An antibody Fv against the strand face of a bacterial cold-shock protein

The binder covers a surface of a bacterial cold-shock protein formed mostly by β-strands, where exposed aromatic side chains lie among lysines and acidic residues, with a stretch rich in glycine and proline alongside. No experiment backs the structures or binding outcomes described here; both are computed.

The target sequence is: MPTGTVKWFNPEKGYGAINPDDGSAEVFVHHTSISASGFRNLDEGQAVEYDVTDGPKGPQAENVTSA

The starting Fv is: VH: QVQLQESGPGLVKPSETLSLTCTVSGGSINIRNSGSGWIRQPPGKGLEWIGSIFHTGKTLYNPSLKSRVTISVDTSKNQFSLKMNSMTAADTAVYYCARHIFEVDDEEKTFTGYRFDYWGQGTLVTVSS VL: QSALTQPPSVSGAPGQRVAISCTGSSANIEYLDNVHWYQQLPRTAPKLLIYGDSKRPSGVPDRFSGSQSGTSASLVITGLQPEDEADYFCQSEDFPEDALVFGTGTKVTVL

Folding the sequences together gives this model.
């Protein structure tokens, strides 16, 4: 299960970027991919667990949860 | 200055396959954060995105057309292509090729989204028996 | 495929202000961020006019401005001129579908 740290998340736009722990390329995250009950937001520096898919912008996260 | 030019037949018979090529000059189609797309416009009507091939190699298509569309790229010729099967009169349109690009701004914490910054002049494709 | 809804036409006299709305469908509203606008003069290809909701490419006059709030975006033309008579399209992305989506188009008529 890939893990990383939230580089930034823009709550007004509903998207952000994750720095993978293994040093691989930055991963895009959209708020609809956050697996949380209630508020779908991430904090800068938050540790996360996620799946990775190939997106048009490059790597893209799915099923994002707090690690 | 980047320029795009569509080429291919202007007339296609019903049920046949449309094949168009877009030639890019004044720059490479293999640019980071970019994609190469096809858009069509029926006479007197709006714009419809057909599909794109992105710098990552991923292809994405308009869901309503996906079953009959293939987009490909030939980087050695700086060209990308559209094939659309099973053409009907409803597919009569001006077909545009276009480049799209997005930007990441880590300071503002935003993406600009994909925008079509360069367009070909368009080529009319008529589907008629 | 979902489309972004625009009024079919708007009109104004020279010097006036016109506004064009761009609205996501209530059944398919996934996002309406990073809205782009294109101007299409008669018998020509579309040209990028506004991107990222409100940014103007080099060469676009400042009488063109864009804004976005919630599921709606707007293009405003102030100081309307005869050469502004054209079709205008908004465009955005459908993130869940990974699709690029154009608006239905608005014809601007200068009276």
């Amino acid at each position: 299960m890939p893990t990383g740290t939230v580089k930034w998340f823009n709550p007004e736009k509903g998207y952000g970027a994750i720095n993978p722990d293994d040093g691989s390329a930055e991963v895009f995250v959209h708020h609809t991919s956050i697996s949380a009950s209630g508020f779908r937001n991430l904090d800068e520096g938050q540790a996360v667990e996620y799946d990775v898919t190939d997106g048009p912008k490059g790597p893209q996260a799915e099923n994002v949860t707090s690690a | 200055q980047v320029q795009l030019q569509e080429s291919g037949p202007g007339l296609v018979k019903p049920s046949e396959t449309l094949s168009l090529t877009c030639t890019v000059s004044g720059g490479s189609i293999n640019i980071r954060n970019s994609g190469s797309g096809w858009i069509r416009q029926p006479p007197g009507k709006g714009l419809e995105w057909i599909g794109s091939i992105f710098h990552t190699g991923k292809t994405l298509y308009n869901p309503s057309l996906k079953s009959r569309v293939t987009i490909s790229v030939d980087t050695s010729k700086n060209q990308f292509s559209l094939k659309m099967n099973s053409m009907t009169a409803a597919d009569t349109a001006v077909y545009y090729c276009a480049r799209h690009i997005f930007e990441v701004d880590d300071e503002e914490k935003t993406f600009t989204g994909y925008r079509f910054d360069y367009w070909g002049q368009g080529t009319l494709v008529t589907v008629s028996s | 495929q979902s489309a972004l809804t625009q009024p079919p036409s708007v009109s104004g006299a020279p010097g006036q202000r016109v506004a064009i709305s761009c609205t996501g469908s209530s059944a398919n509203i996934e996002y309406l961020d990073n809205v782009h606008w294109y101007q299409q003069l008669p018998r020509t290809a579309p040209k990028l006019l506004i991107y990222g909701d409100s940014k103007r490419p080099s060469g676009v006059p400042d009488r063109f401005s864009g804004s976005q709030s919630g599921t709606s975006a707007s293009l405003v033309i102030t100081g309307l001129q005869p050469e502004d008579e054209a079709d205008y399209f908004c465009q955005s992305e459908d993130f869940p579908e990974d699709a690029l989506v154009f608006g239905t188009g608005t014809k601007v008529t200068v009276l």

Numbering is sequential along each chain. Binder residues are marked VH or VL, and unmarked residues belong to the target. Each mutant is made from, and compared with, the best design so far, called the baseline.

At the start, CDR-H3 spans the site. VH F111 rests on W8, Y15 and F28, while VH D106 and VH K109 form salt bridges with K7 and E44. CDR-H2 and VH Y114 cover the stretch from D54 to K57.

For VH T56K, K109R and T112P together, predicted binding is much higher. VH R109 keeps the lysine's contacts with W8, E44 and N10 and adds packing on N10, plausibly through its broad, flat guanidinium group. VH K56 has no lasting contact, and VH P112 only grazes K57, though proline may stiffen the loop. The pose also shifts, bringing VH R32 onto A25, so no single change can take the credit. All three enter the baseline.

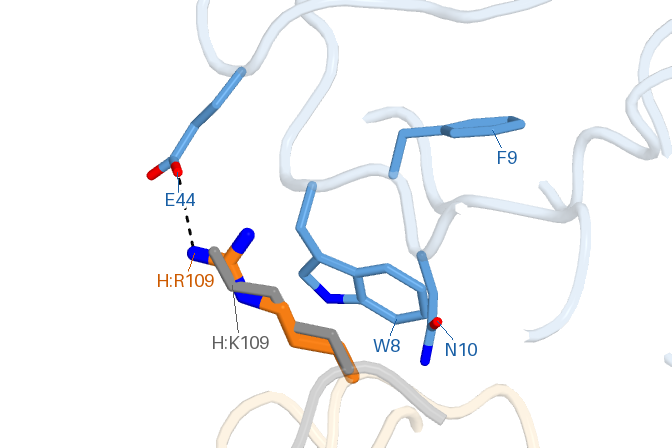
VH K109R near W8, N10 and E44, with the old side chain gray, the new one orange and target residues blue. Dashes in these pictures mark polar contacts in a single prediction; the text counts only contacts that most of the models share.

Modelled binding after VH L60F, D106N and Y114R deteriorates sharply. No reliable pose emerges, so only the former contacts can be read. VH L60 lay on G55 and P56, VH D106 paired with K7, and VH Y114 covered P56 to G58. Asparagine cannot form that salt bridge, and arginine would put positive charge beside K57; either could be costly.

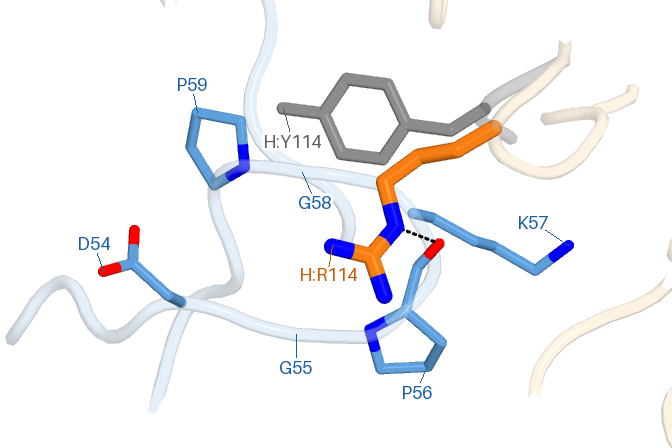
VH Y114R with the target stretch from D54 to P59.

Combining VH F111I with VL D33W and D98V is expected to lower affinity greatly. In a shifted pose, VH I111 still reaches Y15 and F28 and meets W8, but gives up A17, E26 and V27. VL W33 loses the aspartate's salt bridge to K13 and hydrogen bond to Y15, while VL V98 stays on P56. A flat ring and an acid probably suit the first two sites better.

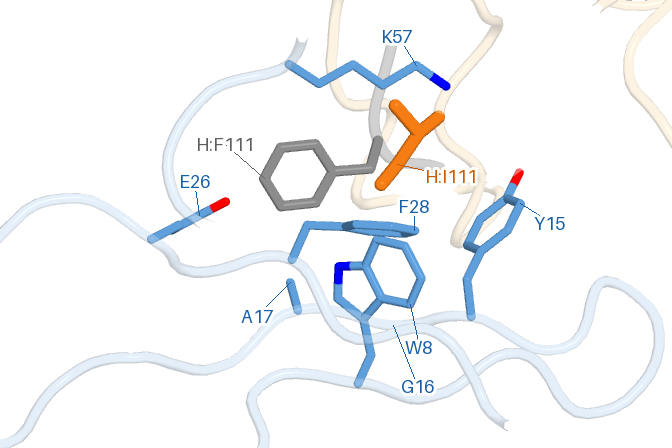
VH F111I among W8, Y15, A17, F28 and K57.

For the mutant with VH D106Q and VL D94W, we would expect binding far weaker than the baseline's. The complex cannot be placed with confidence. Glutamine removes the charge that paired with K7, and tryptophan adds bulk where VL D94 merely brushed P56.

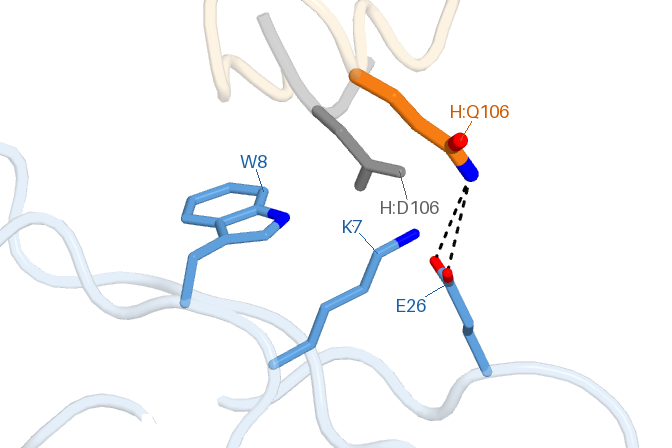
VH D106Q beside K7, W8 and E26.

With VH L60E, V104I and Y114F, predicted binding is much lower. VH I104 keeps the valine's contacts with W8 and E26. However, VH E60 all but leaves G55 and P56, which offer a carboxylate no charged partner, and VH F114 retains P56 but loses K57 and G58. The pose shifts, and thinner coverage of this stretch is a likely cause of the decline.

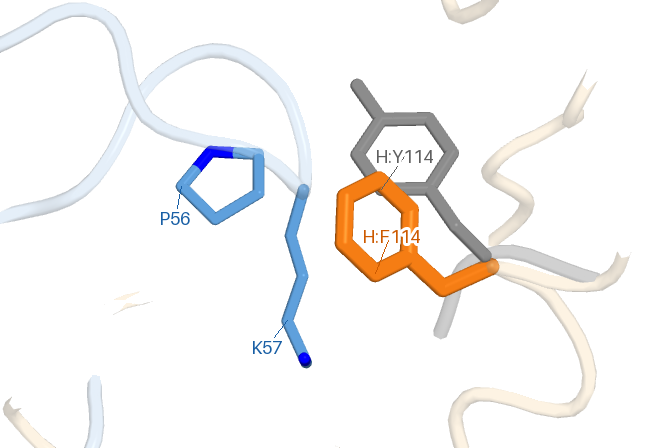
VH Y114F at P56 and K57, with the old binder laid onto the new pose.

Computed binding after VH D106E and VL D33G falls steeply, and no dependable pose remains. Glutamate preserves the charge, but its extra length may spoil the joint fit to K7 and W8. Glycine removes the side chain that engaged K13 and Y15, which could equally explain the result.

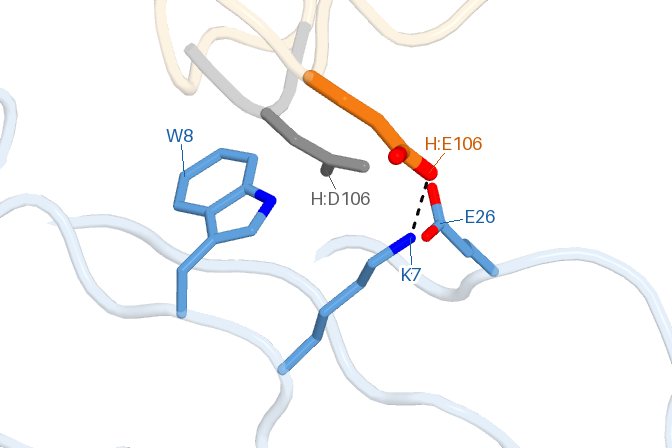
VH D106E beside K7, W8 and E26.

VH F54Y with VH R109V is expected to reduce affinity severely. The binding mode becomes uncertain. Valine has neither the arginine's charge for E44 nor its reach along W8 and N10. This seems a greater disturbance than adding a hydroxyl to the ring that lay on D54, although the two are not tested apart.

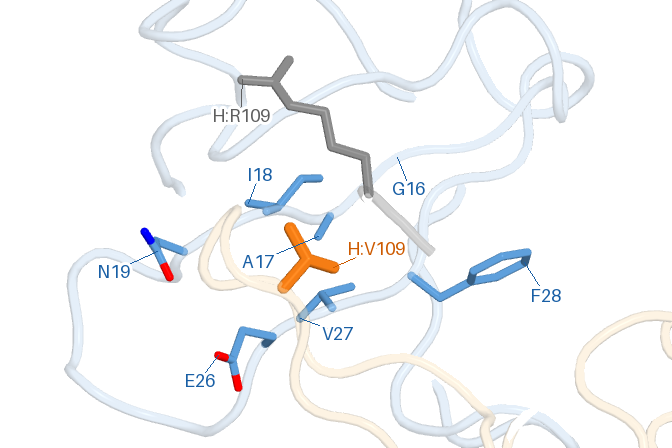
VH R109V laid onto the earlier design's pose, with G16 to N19 and E26 to F28.

For VH K58R with VL L100F, we would expect binding stronger than the baseline's. VH R58 still lies against D54 but drops the lysine's hydrogen bond to T53. VL F100 meets P56 as leucine did, and aromatic rings generally pack well on proline. VH L60 leaves P56, while VH Y114 gains a main-chain hydrogen bond to it, so the benefit may come from a better seating of that proline. Both changes join the baseline.

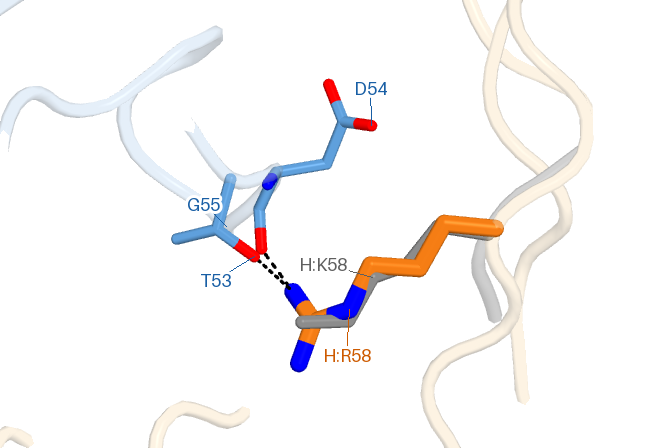
VH K58R beside T53, D54 and G55.

For VH R32D, VH D105N and VL Y31F, predicted binding is lower. VH R32 hydrogen-bonded to the S24 backbone and rested on A25. Aspartate does neither, perhaps because it is short and this loop is already acidic. VH N105 remains marginal at W8, and VL F31 loses the tyrosine's faint contact with F28 and H30.

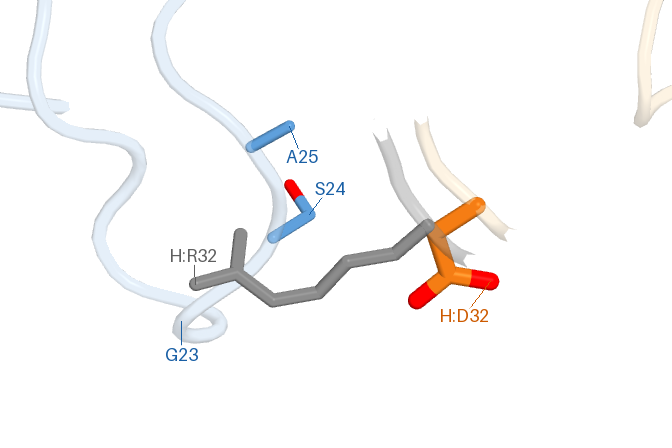
VH R32D at G23, S24 and A25.

Modelled binding after VL N34D and F95R remains comparable. VL D34 keeps the hydrogen bond to Y15 and adds salt bridges to K13 and K57, while VL R95 reaches H30 from a previously idle position. These gains may be offset in the heavy chain, where VH R32 loses its bond to S24, VH R109 its packing on N10, and VH D106 nears the like-charged E26. The baseline is unchanged.

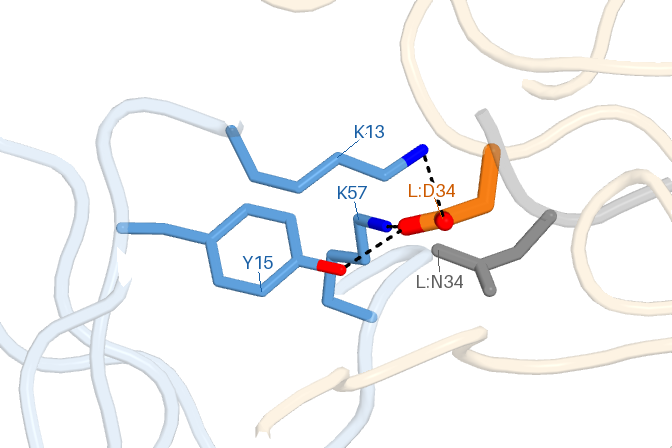
VL N34D among K13, Y15 and K57.

VH F102Y with VH T110S is expected to weaken affinity greatly. VH F102 lay between A25 and E26 on one side and G58 and P59 on the other. Tyrosine keeps only the latter pair, suggesting that its hydroxyl fits poorly, and VH R32 also leaves the A25 loop. VH S110, like the threonine, is only in glancing contact.

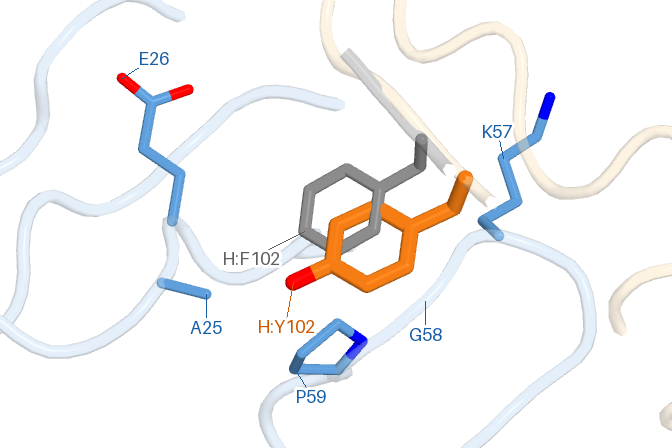
VH F102Y with A25, E26, G58 and P59.

For VH F102Y, VH G113R and VL F100I, we would expect binding far below the baseline's. No trustworthy pose is obtained. Besides the tyrosine, this mutant puts a large cation where glycine skimmed P56 and K57, and takes a ring off P56. Crowding and repulsion are plausible but unconfirmed.

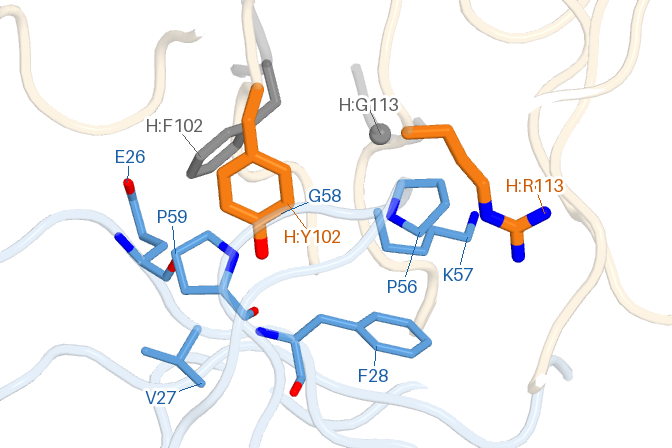
VH F102Y and G113R laid onto the earlier design's pose, with E26 to F28 and P56 to P59.

With VH R32K, VH P112A and VL D33E, predicted binding is lower. VH K32 stays on the loop, bonding to the backbone of G23 instead of S24. VL E33 keeps the K13 salt bridge but loses the Y15 hydrogen bond. VH A112 no longer touches K57, and neighboring VH F111 loses its backbone bond to that lysine. Even conservative changes appear to disturb the hydrogen-bond geometry.

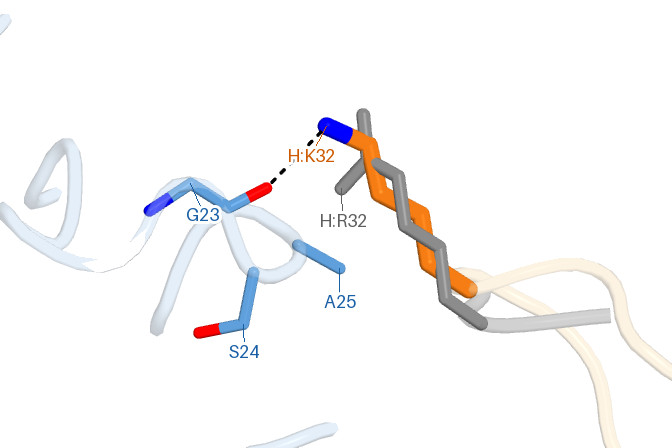
VH R32K at G23, S24 and A25.

Computed binding after VH F102Y and VL F95R declines. VH Y102 now hydrogen-bonds to the E26 backbone but again loses its packing on A25 and E26. VL R95 gains contact with F28 and a hydrogen bond to H30. Since that arginine was tolerated alongside VL N34D, the tyrosine is the likelier liability.

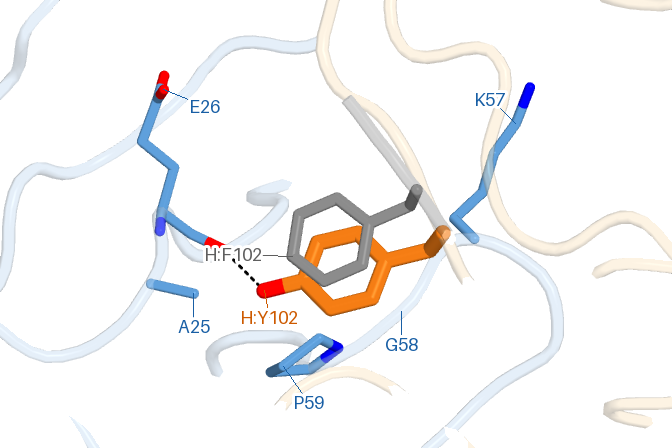
VH F102Y with A25, E26, G58 and P59.

VH K56R with VL Y31I and F100Q is expected to lower affinity substantially. VH R56, replacing a lysine that hardly met the target, gains a salt bridge to D54. Meanwhile VL Q100 nearly leaves P56, and VL I31 loses the tyrosine's light touch on F28 and H30. The new ion pair apparently cannot repay the loss of the rings.

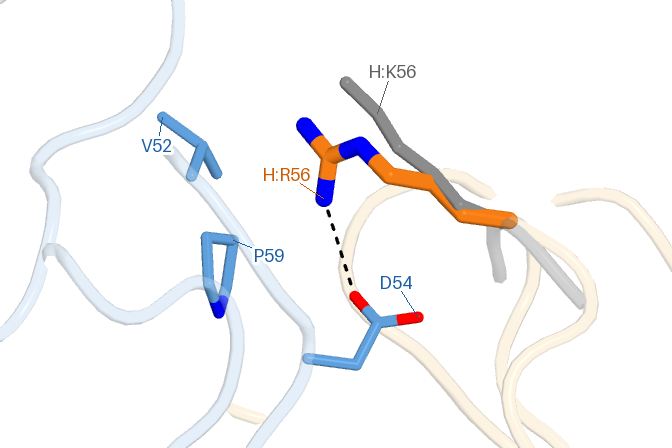
VH K56R near V52, D54 and P59, with the old binder laid onto the new pose.

For VH R32W, VH T110V and VL E30N, we would expect binding much weaker than the baseline's. VH W32 stays on A25 without the bond to S24, and VL N30 loses the glutamate's hydrogen bond to H30. VH V110 remains peripheral. Losing polar contacts at both edges of the site may contribute, though the contacts do not fully explain so large a drop.

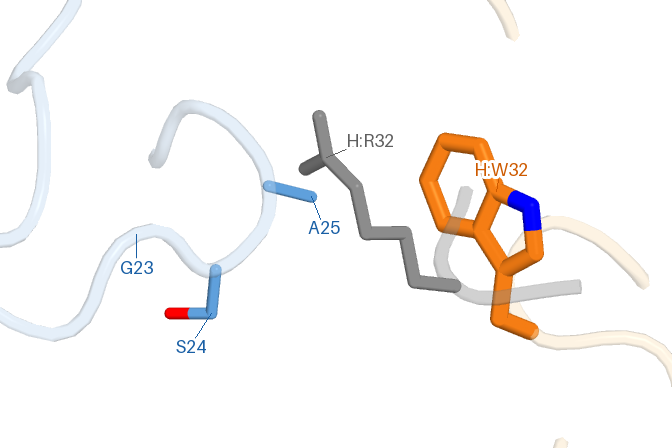
VH R32W at G23, S24 and A25.

The best design overall carries VH T56K, K58R, K109R and T112P with VL L100F. It has a confidently modelled interface and is predicted to bind far better than the starting Fv.

Its sequence is: VH: QVQLQESGPGLVKPSETLSLTCTVSGGSINIRNSGSGWIRQPPGKGLEWIGSIFHKGRTLYNPSLKSRVTISVDTSKNQFSLKMNSMTAADTAVYYCARHIFEVDDEERTFPGYRFDYWGQGTLVTVSS VL: QSALTQPPSVSGAPGQRVAISCTGSSANIEYLDNVHWYQQLPRTAPKLLIYGDSKRPSGVPDRFSGSQSGTSASLVITGLQPEDEADYFCQSEDFPEDAFVFGTGTKVTVL

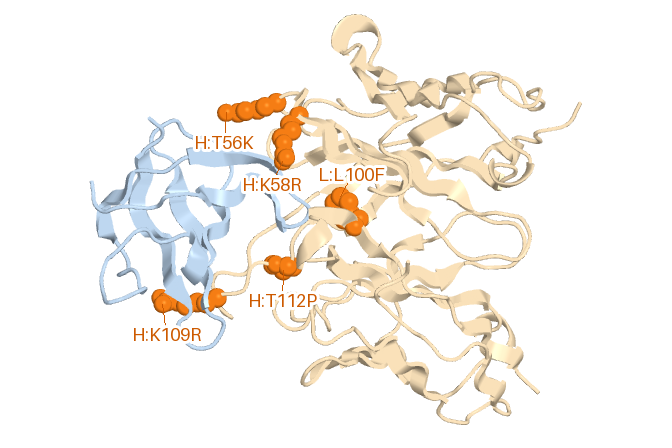
The final complex, with the target pale blue, the binder pale orange and side chains that differ from the start as orange spheres.

Because every mutant combines changes, preferences at single positions remain inferences. The predictions favor an aromatic core: phenylalanine at VH 111 over Y15 and F28, phenylalanine at VH 102 between A25 and P59, and VH Y114 and VL F100 on P56, with nonpolar VH L60 beside G55. Around it they favor charged side chains of suitable reach, namely aspartate at VH 106 for K7 and W8, aspartate at VL 33 for K13 and Y15, and arginine at VH 109 for W8, N10 and E44. At the edges, VH R32 suits the S24 backbone and VL E30 suits H30.

The predictions disfavor tyrosine at VH 102, neutralizing or lengthening either aspartate, a short nonpolar residue at VH 109, and polar replacements for the side chains covering G55 and P56. Added salt bridges bring no predicted gain in mutants that give up existing contacts elsewhere.